The two chains are given first, and all residue numbers count along them.

Target, 3-deoxy-D-manno-octulosonate 8-phosphate phosphatase from Schleiferiaceae (possibly one domain of it): MFDIDGVLTDGRIHVLPDGRAVRNMTTHDSFAIQLAIKKGLRVAIISGGSGLGISEILRHLGVVDLYLNAAYKIEAYEDLKACYGLSDSEICYMGDDLPDYEVMSRVRLAVCPHDAAPEIRAISHYVSPKTGGNGCVRDILEQTLRVRGWWNDVHSRSW

Binder, an 83-residue minibinder, as it stands at the start: GLTPEQREALRRQFGVLQLVLFAASQYAEQGGDSFAGSVARLEALIAESEAELEALVAETGDPEVAEYLRRFREFLAEYEARR

Co-folded model of the target and the binder:
């Protein structure tokens, strides 16, 4: 489970002259997300923001569980667990800032990008060497796929 | 015996535990310096996870759970050797 801003992105927003906002993501994260889903992993996204544009890309990659405008991420997290009958012990969550704190205090494995807030790094079990928007999502998903034996096989060599 | 639903939940739990151990091995390889709190939290999680698997083996006697515990300990031995 991943946040958008500060995890999938570097947290920067480019505002166009007409007021629209533009975000960037790395294709390394996009590839890892799609591959994880193709292999049967459940990838869910919880964001306090609208995620416009990125949400469309994520749905195209196969993400079904997309919680946008989540003022309280713990509520979205509990809904996801109830929907699929999951427990905290079955979940890895990556977050980067104080809105992620409560969820990260509950999951079996709390992880964060290298540039996460100090309070988030302090409660993380694993701090990725990659920063937000620069491959931290790929780092976790690649590790997951490698331990499953699903990395660099015939099916992992295409989009 | 375990139901199909319980087996699937167990497989998901073990998937997370494998990731815990793989994350630990990454810390060992990196020689990691800025991470003492995270390493301590990860090591506590590893110990808790082993105890949970041991209890589940004793409670169920299930060969799939026993195999997960064996694999968990194998990875743990690799981590301990790299520390």
């Amino acid at each position: 489970m991943f946040d958008i801003d500060g995890v999938l992105t570097d947290g920067r927003i480019h505002v166009l002259p007409d007021g629209r906002a533009v975000r960037n993501m790395t294709t390394h994260d996009s590839f890892a997300i799609q591959l994880a889903i193709k292999k049967g992993l459940r990838v869910a996204i919880i964001s306090g923001g609208s995620g416009l544009g990125i949400s469309e890309i994520l749905r195209h990659l196969g993400v079904v569980d997309l919680y946008l405008n989540a003022a309280y991420k713990i509520e979205a997290y509990e809904d996801l667990k109830a929907c699929y009958g999951l427990s905290d012990s079955e979940i890895c969550y990556m977050g980067d800032d104080l809105p992620d704190y409560e969820v990260m205090s509950r999951v079996r494995l709390a992880v964060c990008p290298h540039d996460a807030a100090p309070e988030i790094r302090a409660i993380s079990h694993y701090v990725s060497p990659k920063t937000g928007g620069n491959g931290c999502v790929r780092d976790i998903l690649e590790q997951t796929l490698r331990v499953r034996g699903w990395w660099n096989d015939v099916h992992s060599r295409s989009w | 015996g375990l139901t199909p639903e319980q087996r699937e939940a167990l497989r998901r739990q073990f998937g997370v535990l494998q990731l815990v151990l793989f994350a630990a091995s990454q810390y060992a390889e990196q020689g990691g310096d800025s991470f003492a709190g995270s390493v301590a939290r990860l090591e506590a999680l590893i110990a808790e996870s082993e105890a949970e698997l041991e209890a589940l083996v004793a409670e169920t006697g299930d060969p799939e759970v026993a195999e997960y515990l064996r694999r968990f300990r194998e990875f743990l031995a690799e981590y301990e050797a790299r520390r």

The structures and the binding effects described here all come from computation; none has been measured. The target enzyme removes a phosphate during synthesis of Kdo, a sugar of the Gram-negative outer membrane.

The target site combines three kinds of surface. Its strands supply the nonpolar residues Ile91, Cys92, Leu109 and Val111. Its helices supply Arg121 to Ile123 and a stretch from Ile140 to Arg148 that includes Gln143, Thr144 and Val147. Its loops supply Leu86, Ser89, Glu90, Arg108, His114 and the run from Ser124 to Pro129.

The binder meets this site with two helices and the loop between them. In helix 1, Arg12 forms a salt bridge with target Glu90, Leu19 lies against Cys92, Leu109 and Gln143, and Tyr27 contacts Tyr126 and hydrogen-bonds to the backbone of Val127. In helix 2, Arg41 hydrogen-bonds to the backbone of Ala122, and Glu52 forms a salt bridge with Arg108. Each variant below is compared with the running best, which at first is the starting design.

The first variant combines Gln30Glu, near the end of helix 1, with Leu45Phe in helix 2. Gln30 makes only marginal contact with target Tyr126 and Pro129, while Leu45 packs against Arg108 and His125. Predicted binding is weaker, and the running best stays unchanged. The model does not place either new side chain reliably. Phe is bulkier than Leu and may fit poorly beside Arg108 and His125, but the two edits cannot be separated.

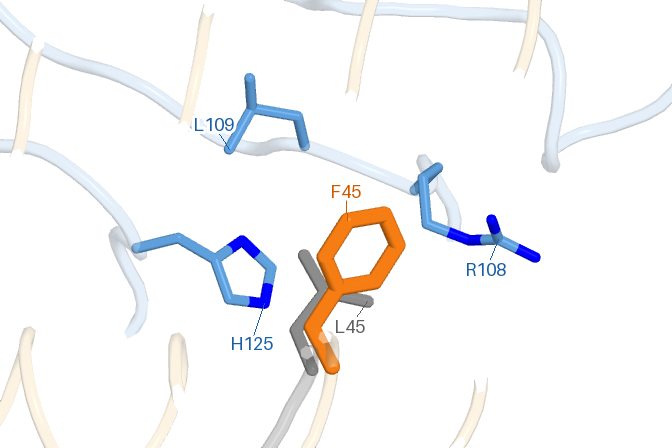
Leu45Phe near target Arg108, Leu109 and His125, with the old side chain in gray, the new one in orange and the target's residues in blue. Here and below, any dashes link polar atoms that lie close in one sampled model; some don't hold up in repeat predictions, and the text doesn't count them.

Leu17Met changes a helix 1 residue whose side chain packs on target Arg108. By the score, the variant is level with the running best, and the edit is not kept. Met17 has only a slight contact with Arg108. Elsewhere, Arg41 gains a hydrogen bond to the backbone of Ser124 and Leu42 reaches His125, while Val16 loses Ile91 and Arg41 loses Ile123. Both side chains are nonpolar and similar in size, which probably explains the small effect.

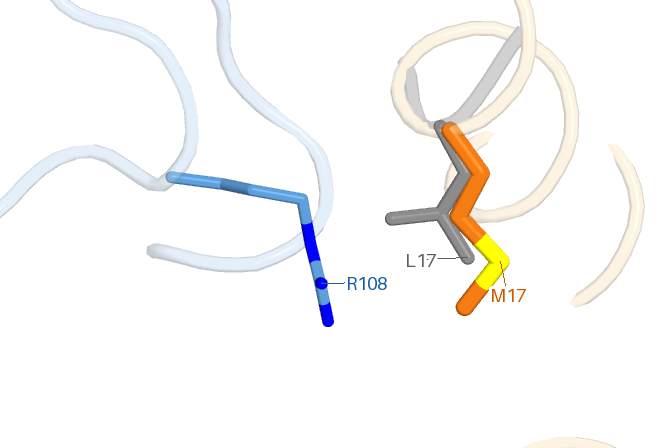
Leu17Met beside target Arg108.

Leu19Ala shortens a helix 1 side chain that packs on target Cys92, Leu109 and Gln143. The variant is inferior by the score, so Leu19 remains. Ala19 has no reliably modelled placement. The likely reason is size: Ala is too small to replace the nonpolar surface that Leu offers to Cys92 and Leu109.

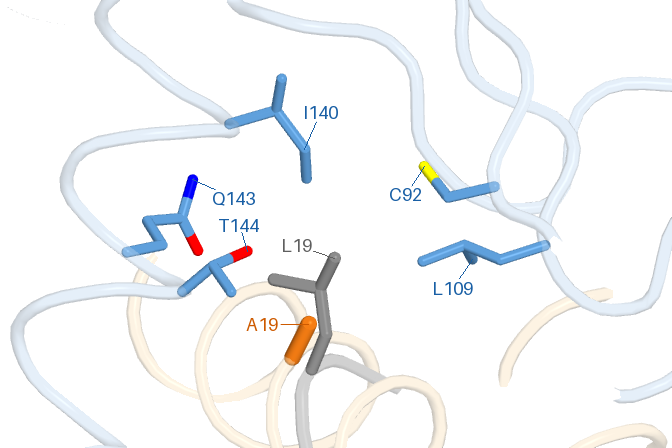
Leu19Ala near target Cys92, Leu109, Ile140, Gln143 and Thr144.

Ala28Pro falls late in helix 1, at a residue with no lasting contact with the target. The modelled interaction is about as strong as before, and the running best does not change. The binder now sits differently on the target, and Pro28 only grazes Arg148. Since this position contributes little in either pose, the contacts offer no reason to expect a large effect, though they do not explain the shift itself.

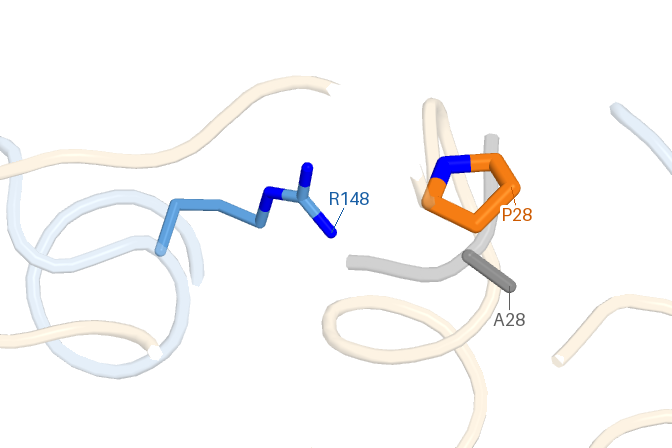
Ala28Pro near target Arg148.

Another variant pairs Gln30Ser with Glu52Arg. Gln30 makes its marginal contact with Tyr126 and Pro129, and Glu52, in helix 2, holds the salt bridge with target Arg108. The variant is predicted to bind more weakly and is dropped. Neither replacement is placed with confidence. Arg52 would bring a positive charge towards the positive Arg108, a plausible cause, although Gln30Ser may also contribute.

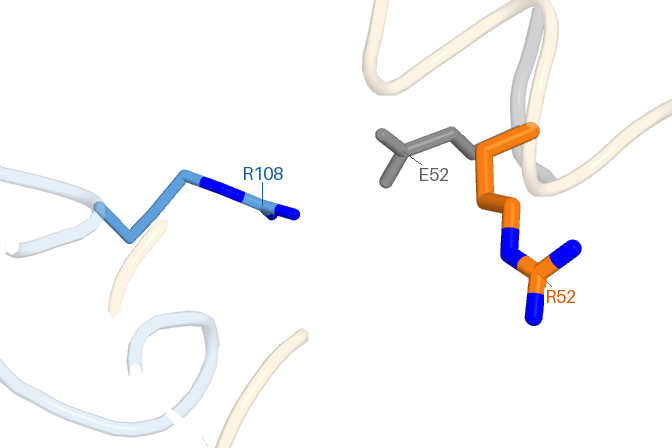
Glu52Arg near target Arg108.

Val20Phe and Glu52Asp are tried together. Val20, in helix 1, packs on target Leu109, and Glu52 again pairs with Arg108. The modelled interaction gets weaker, and both original residues are retained. No dependable position emerges for Phe20 or Asp52. Phe may be too large for the space Val occupies, and Asp, though still negative, is shorter than Glu; the variant does not show which matters more.

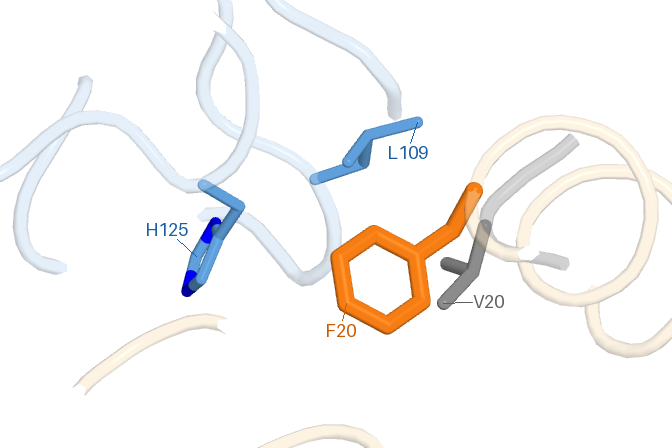
Val20Phe near target Leu109 and His125.

Leu19Tyr comes with Arg41Lys. Leu19 contacts Cys92, Leu109 and Gln143 on the target, while Arg41 hydrogen-bonds to the backbone of Ala122 and packs on Ile123 and His125. Predicted binding is much weaker, and neither edit is adopted. Both new side chains lack a trustworthy placement. Tyr is larger and more polar than Leu, and Lys keeps the positive charge of Arg but has fewer hydrogen-bonding groups, so either change could be costly.

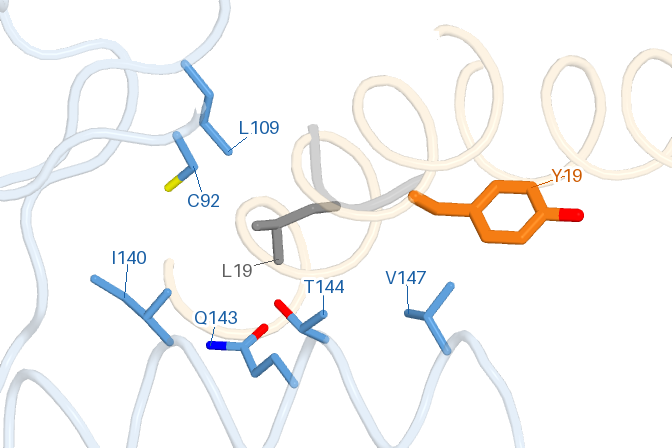
Leu19Tyr near target Cys92, Leu109, Ile140, Gln143, Thr144 and Val147.

Ala23Leu enlarges a helix 1 side chain whose one target contact is Tyr126. The variant is superior by the score and becomes the running best, so Leu23 is carried forward. Leu23 keeps Tyr126 and adds Leu109, Ile140 and Gln143. Leu42 also gains His125, while Leu19 gives up Cys92. The larger nonpolar side chain probably helps by covering more of the nonpolar surface at Leu109 and Ile140.

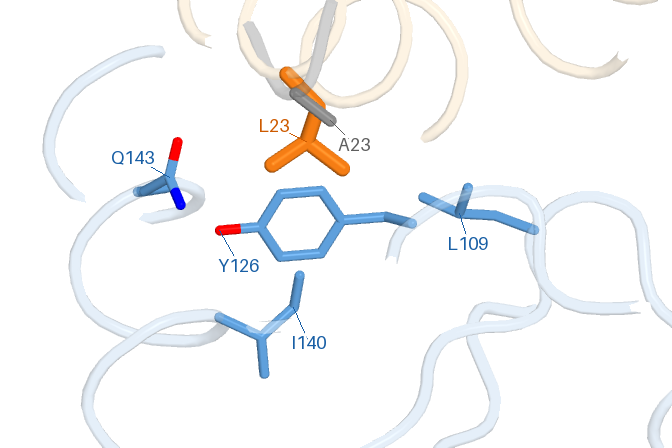
Ala23Leu near target Leu109, Tyr126, Ile140 and Gln143.

Leu42Met alters a helix 2 residue that packs on target His125. The variant scores on a par with the running best, which keeps Leu42. Met42 touches Tyr126 as well as His125, and Arg41 gains a hydrogen bond to the backbone of Arg121, but Leu23 loses Leu109. Gains and losses may simply offset each other between two nonpolar side chains of similar size.

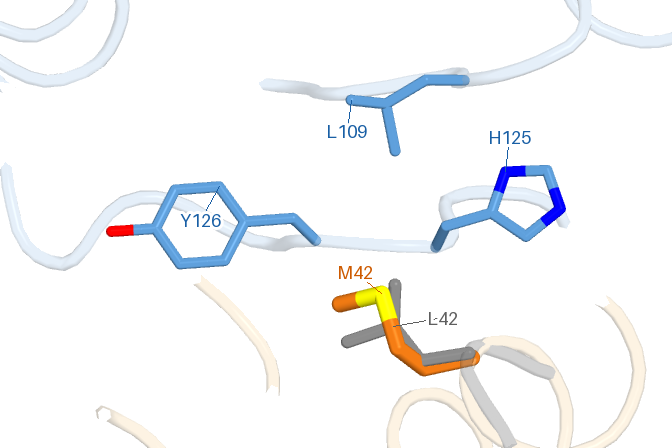
Leu42Met near target Leu109, His125 and Tyr126.

Phe22Gln replaces an aromatic residue in helix 1 with a polar one. Phe22 packs on target Gln143, Arg146 and Val147. The variant is predicted to bind far more tightly, and Gln22 enters the running best. Gln22 hydrogen-bonds to Gln143 and still packs on Gln143 and Val147; Arg146 is no longer touched, and Leu19 loses Ile140. A polar side chain suits the polar Gln143 better than Phe does, which is a likely source of the gain, though the contacts alone do not account for its size.

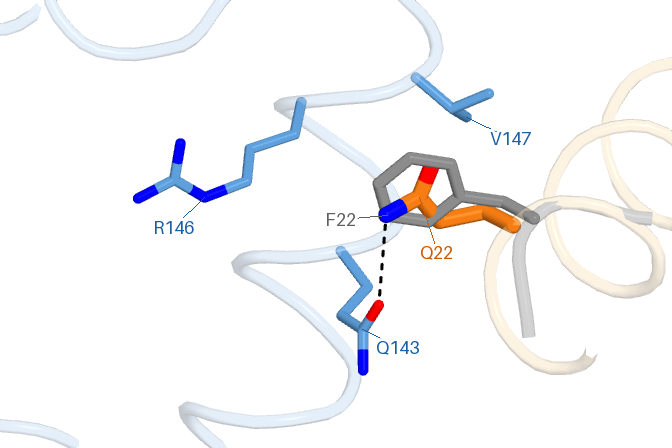
Phe22Gln near target Gln143, Arg146 and Val147.

Glu52Arg is now tested by itself, against a running best in which Glu52 still forms its salt bridge with target Arg108. Predicted binding is weaker, and Glu52 stays. Arg52 is modelled close to Arg108, like charge facing like. Phe35 gains a contact with His114, but Gln13 loses a hydrogen bond to Ser89. Exchanging attraction for repulsion is the simplest explanation, and here no second edit confuses it.

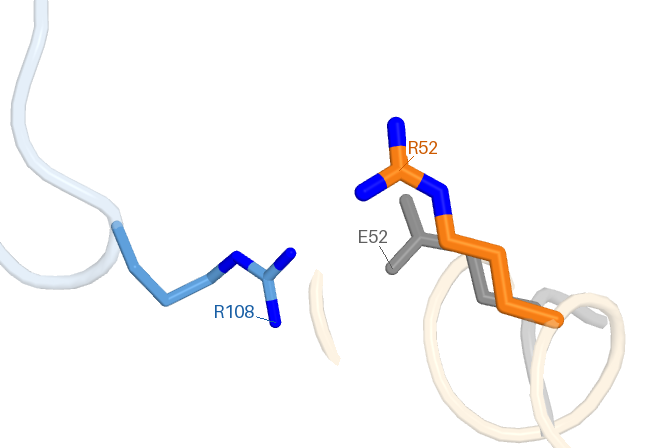
Glu52Arg near target Arg108.

Gln30Met is joined by Phe35Tyr, in the loop between the two helices. Gln30 has a marginal contact with target Pro129, and Phe35 packs on Val127. The modelled interaction gets stronger, and both edits pass into the running best. Met30 still only brushes Pro129. Tyr35 keeps Val127, packs on His114 and hydrogen-bonds to it, while Arg41 loses Ile123. The hydroxyl that Tyr adds to the ring may account for the gain through His114, but Gln30Met is not tested alone, so the credit remains shared.

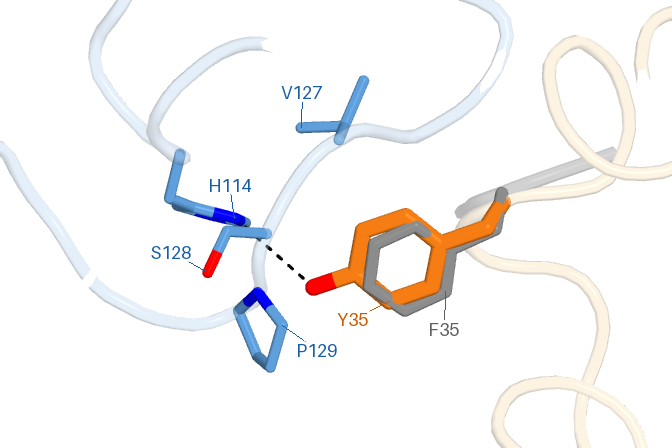
Phe35Tyr near target His114, Val127, Ser128 and Pro129.

Ser38Ala removes a hydroxyl at the start of helix 2. In the running best, Ser38 has only light contact with target Ser124, His125, Tyr126 and Val127. The score hardly moves, and Ser38 is left in place. Ala38 keeps the same light contacts. The hydroxyl apparently does little in this pose, which fits the absence of a clear effect.

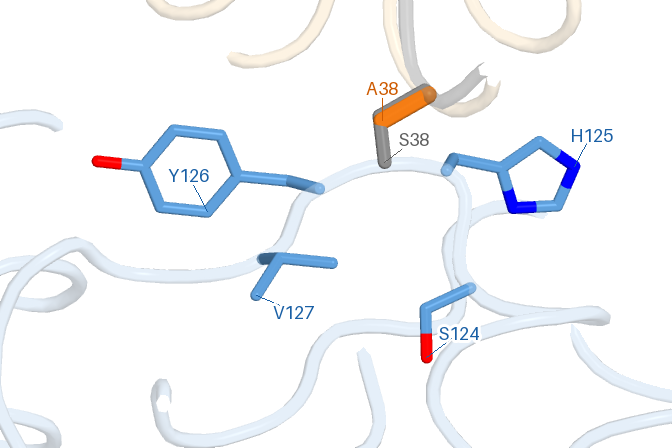
Ser38Ala near target Ser124, His125, Tyr126 and Val127.

Leu19Lys and Arg41Met form the next variant. Leu19 now packs on target Leu109, Gln143 and Thr144. Arg41 hydrogen-bonds to the backbone of Arg121, Ala122 and Ser124 and packs on Ser124 and His125. The variant is far inferior by the score, and the running best is untouched. Neither Lys19 nor Met41 has a credible modelled position. Lys would put a charge where Leu meets nonpolar Leu109, and Met cannot supply Arg's hydrogen bonds; the two losses remain entangled.

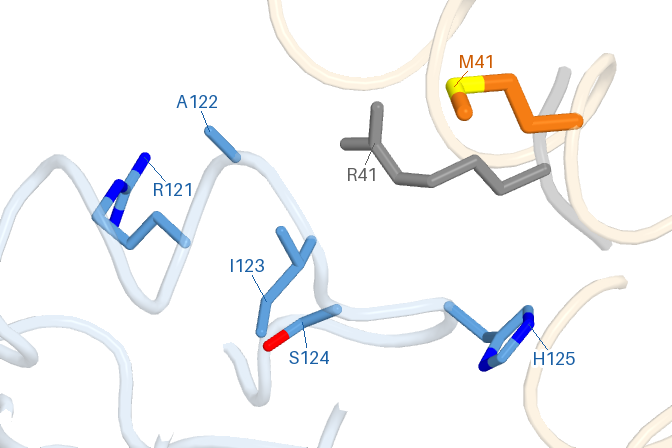
Arg41Met near target Arg121, Ala122, Ile123, Ser124 and His125.

Ser38Gln puts a longer polar side chain at the position with light contacts to Ser124, His125, Tyr126 and Val127. The variant comes out roughly equal to the running best, and the edit is not carried forward. Gln38 hydrogen-bonds to the backbone of Arg121 and packs on His125 and Val127. Gln26 gains contact with Tyr126 and hydrogen bonds to Tyr126 and Gln143, but no longer packs on Gln143, and Leu23 loses Ile140 and Gln143. The new polar contacts may be offset by the lost packing.

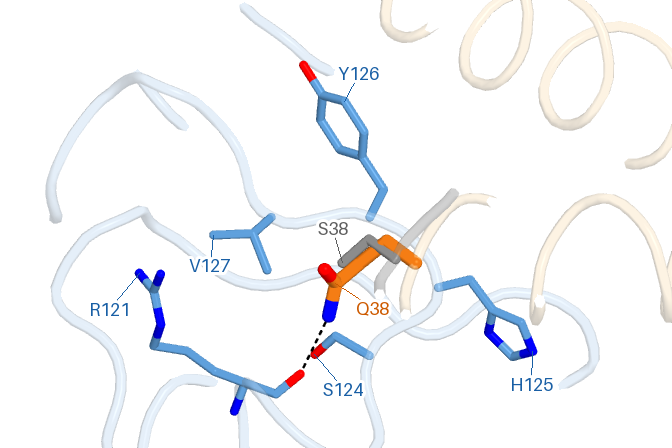
Ser38Gln near target Arg121, Ser124, His125, Tyr126 and Val127.

Leu23Phe is combined with Glu52Leu. Leu23 packs on target Leu109, Tyr126, Ile140 and Gln143, and Glu52 holds its salt bridge with Arg108. The variant is predicted to bind more weakly, so both residues stay as they were. Phe23 keeps all of Leu23's contacts and adds Val111, whereas Leu52 has no steady contact. Gln18 and Gln26 gain hydrogen bonds, to the backbone of Val147 and to Tyr126, but Tyr35 loses His114. Loss of the charge pair with Arg108 is a plausible cause, although Phe23 cannot be cleared.

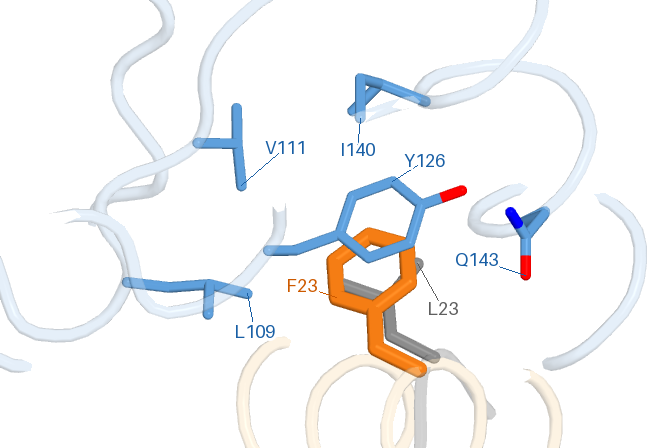
Leu23Phe near target Leu109, Val111, Tyr126, Ile140 and Gln143.

Val20Arg and Tyr27Arg place two positive charges in helix 1. Val20 packs on target Leu109; Tyr27 packs on Tyr126 and hydrogen-bonds to the backbone of Val127. Predicted binding is far weaker, and neither edit is retained. The model finds no convincing place for either Arg. A charge suits nonpolar Leu109 poorly, and Arg lacks the aromatic ring that Tyr27 offers Tyr126, but the share of each edit is unknown.

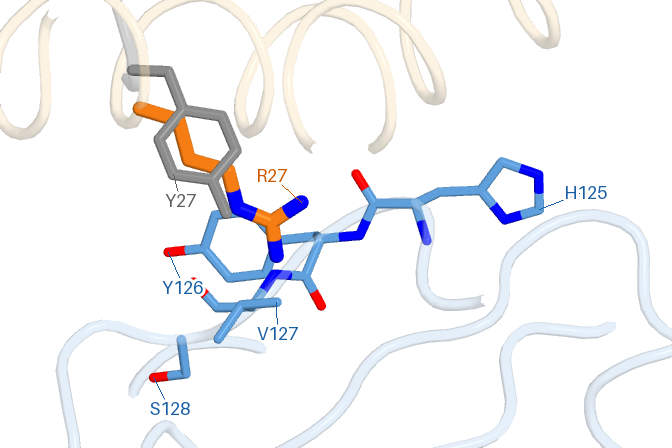
Tyr27Arg near target His125, Tyr126, Val127 and Ser128.

Gln26Arg changes a helix 1 residue that packs on target Gln143. Predicted binding is essentially unchanged, and Gln26 is kept. Arg26 still packs on Gln143, hydrogen-bonds to Tyr126 and forms a salt bridge with Asp139. The opposite charges suit each other, yet the contacts do not explain why these additions bring no predicted gain.

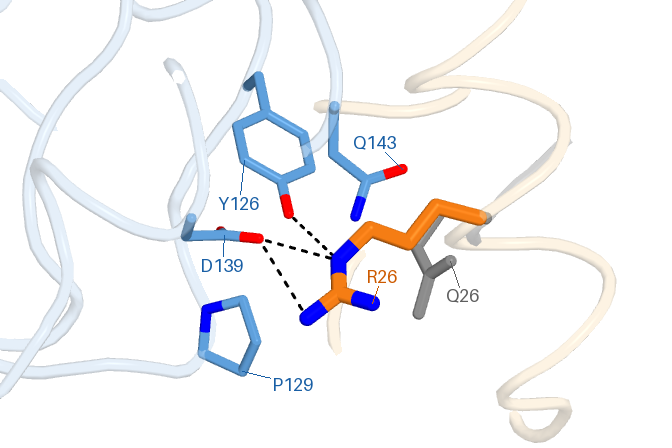
Gln26Arg near target Tyr126, Asp139 and Gln143, with Pro129 also drawn.

The overall best is therefore the running best that carries Phe22Gln, Ala23Leu, Gln30Met and Phe35Tyr. It is predicted to bind much more tightly than the starting design, and its interface is modelled with confidence.

Final binder: GLTPEQREALRRQFGVLQLVLQLASQYAEMGGDSYAGSVARLEALIAESEAELEALVAETGDPEVAEYLRRFREFLAEYEARR

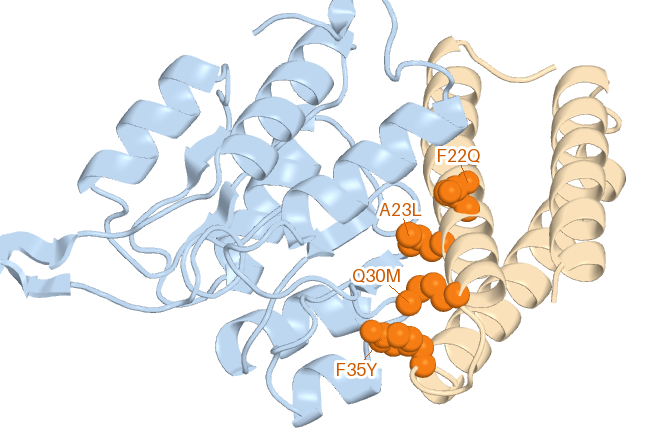
The whole final complex, with the target in pale blue, the binder in pale orange and the side chains that differ from the start as orange spheres.

For this target, the predictions favor a nonpolar centre in helix 1. Leu19 is the clearest case: Ala alone weakens predicted binding, and Tyr and Lys accompany much larger losses, though each comes with an Arg41 edit. Leu is also favored over Ala at position 23, where it covers Leu109 and Ile140; Phe there is tested only alongside the loss of Glu52. Val20 and Tyr27 are best kept, with less certainty, because they are changed only in combinations.

Beside that centre, position 22 favors a polar side chain that can hydrogen-bond to Gln143, and Gln is strongly preferred to Phe. Facing Arg108, position 52 needs a negative charge. Arg alone is unfavorable there, and the variants carrying Asp or Leu are also weaker, so Glu is the safest choice.

Arg41 appears valuable for its hydrogen bonds to the target backbone around Arg121 to Ser124, but it is never tested apart from Leu19. Leu45 likewise looks worth keeping against Arg108 and His125, with the same kind of doubt. In the loop, Tyr35 can engage both His114 and Val127, though its benefit is not separated from that of Met30.

Positions 17, 26, 28, 38 and 42 tolerate the edits tried, without predicted gain. What the predictions advise against is a small side chain at position 19, a positive charge facing Arg108, and, more tentatively, charge against Leu109. New contacts alone are not a reliable guide: at Gln26 and Ser38 they appear without any improvement in predicted binding.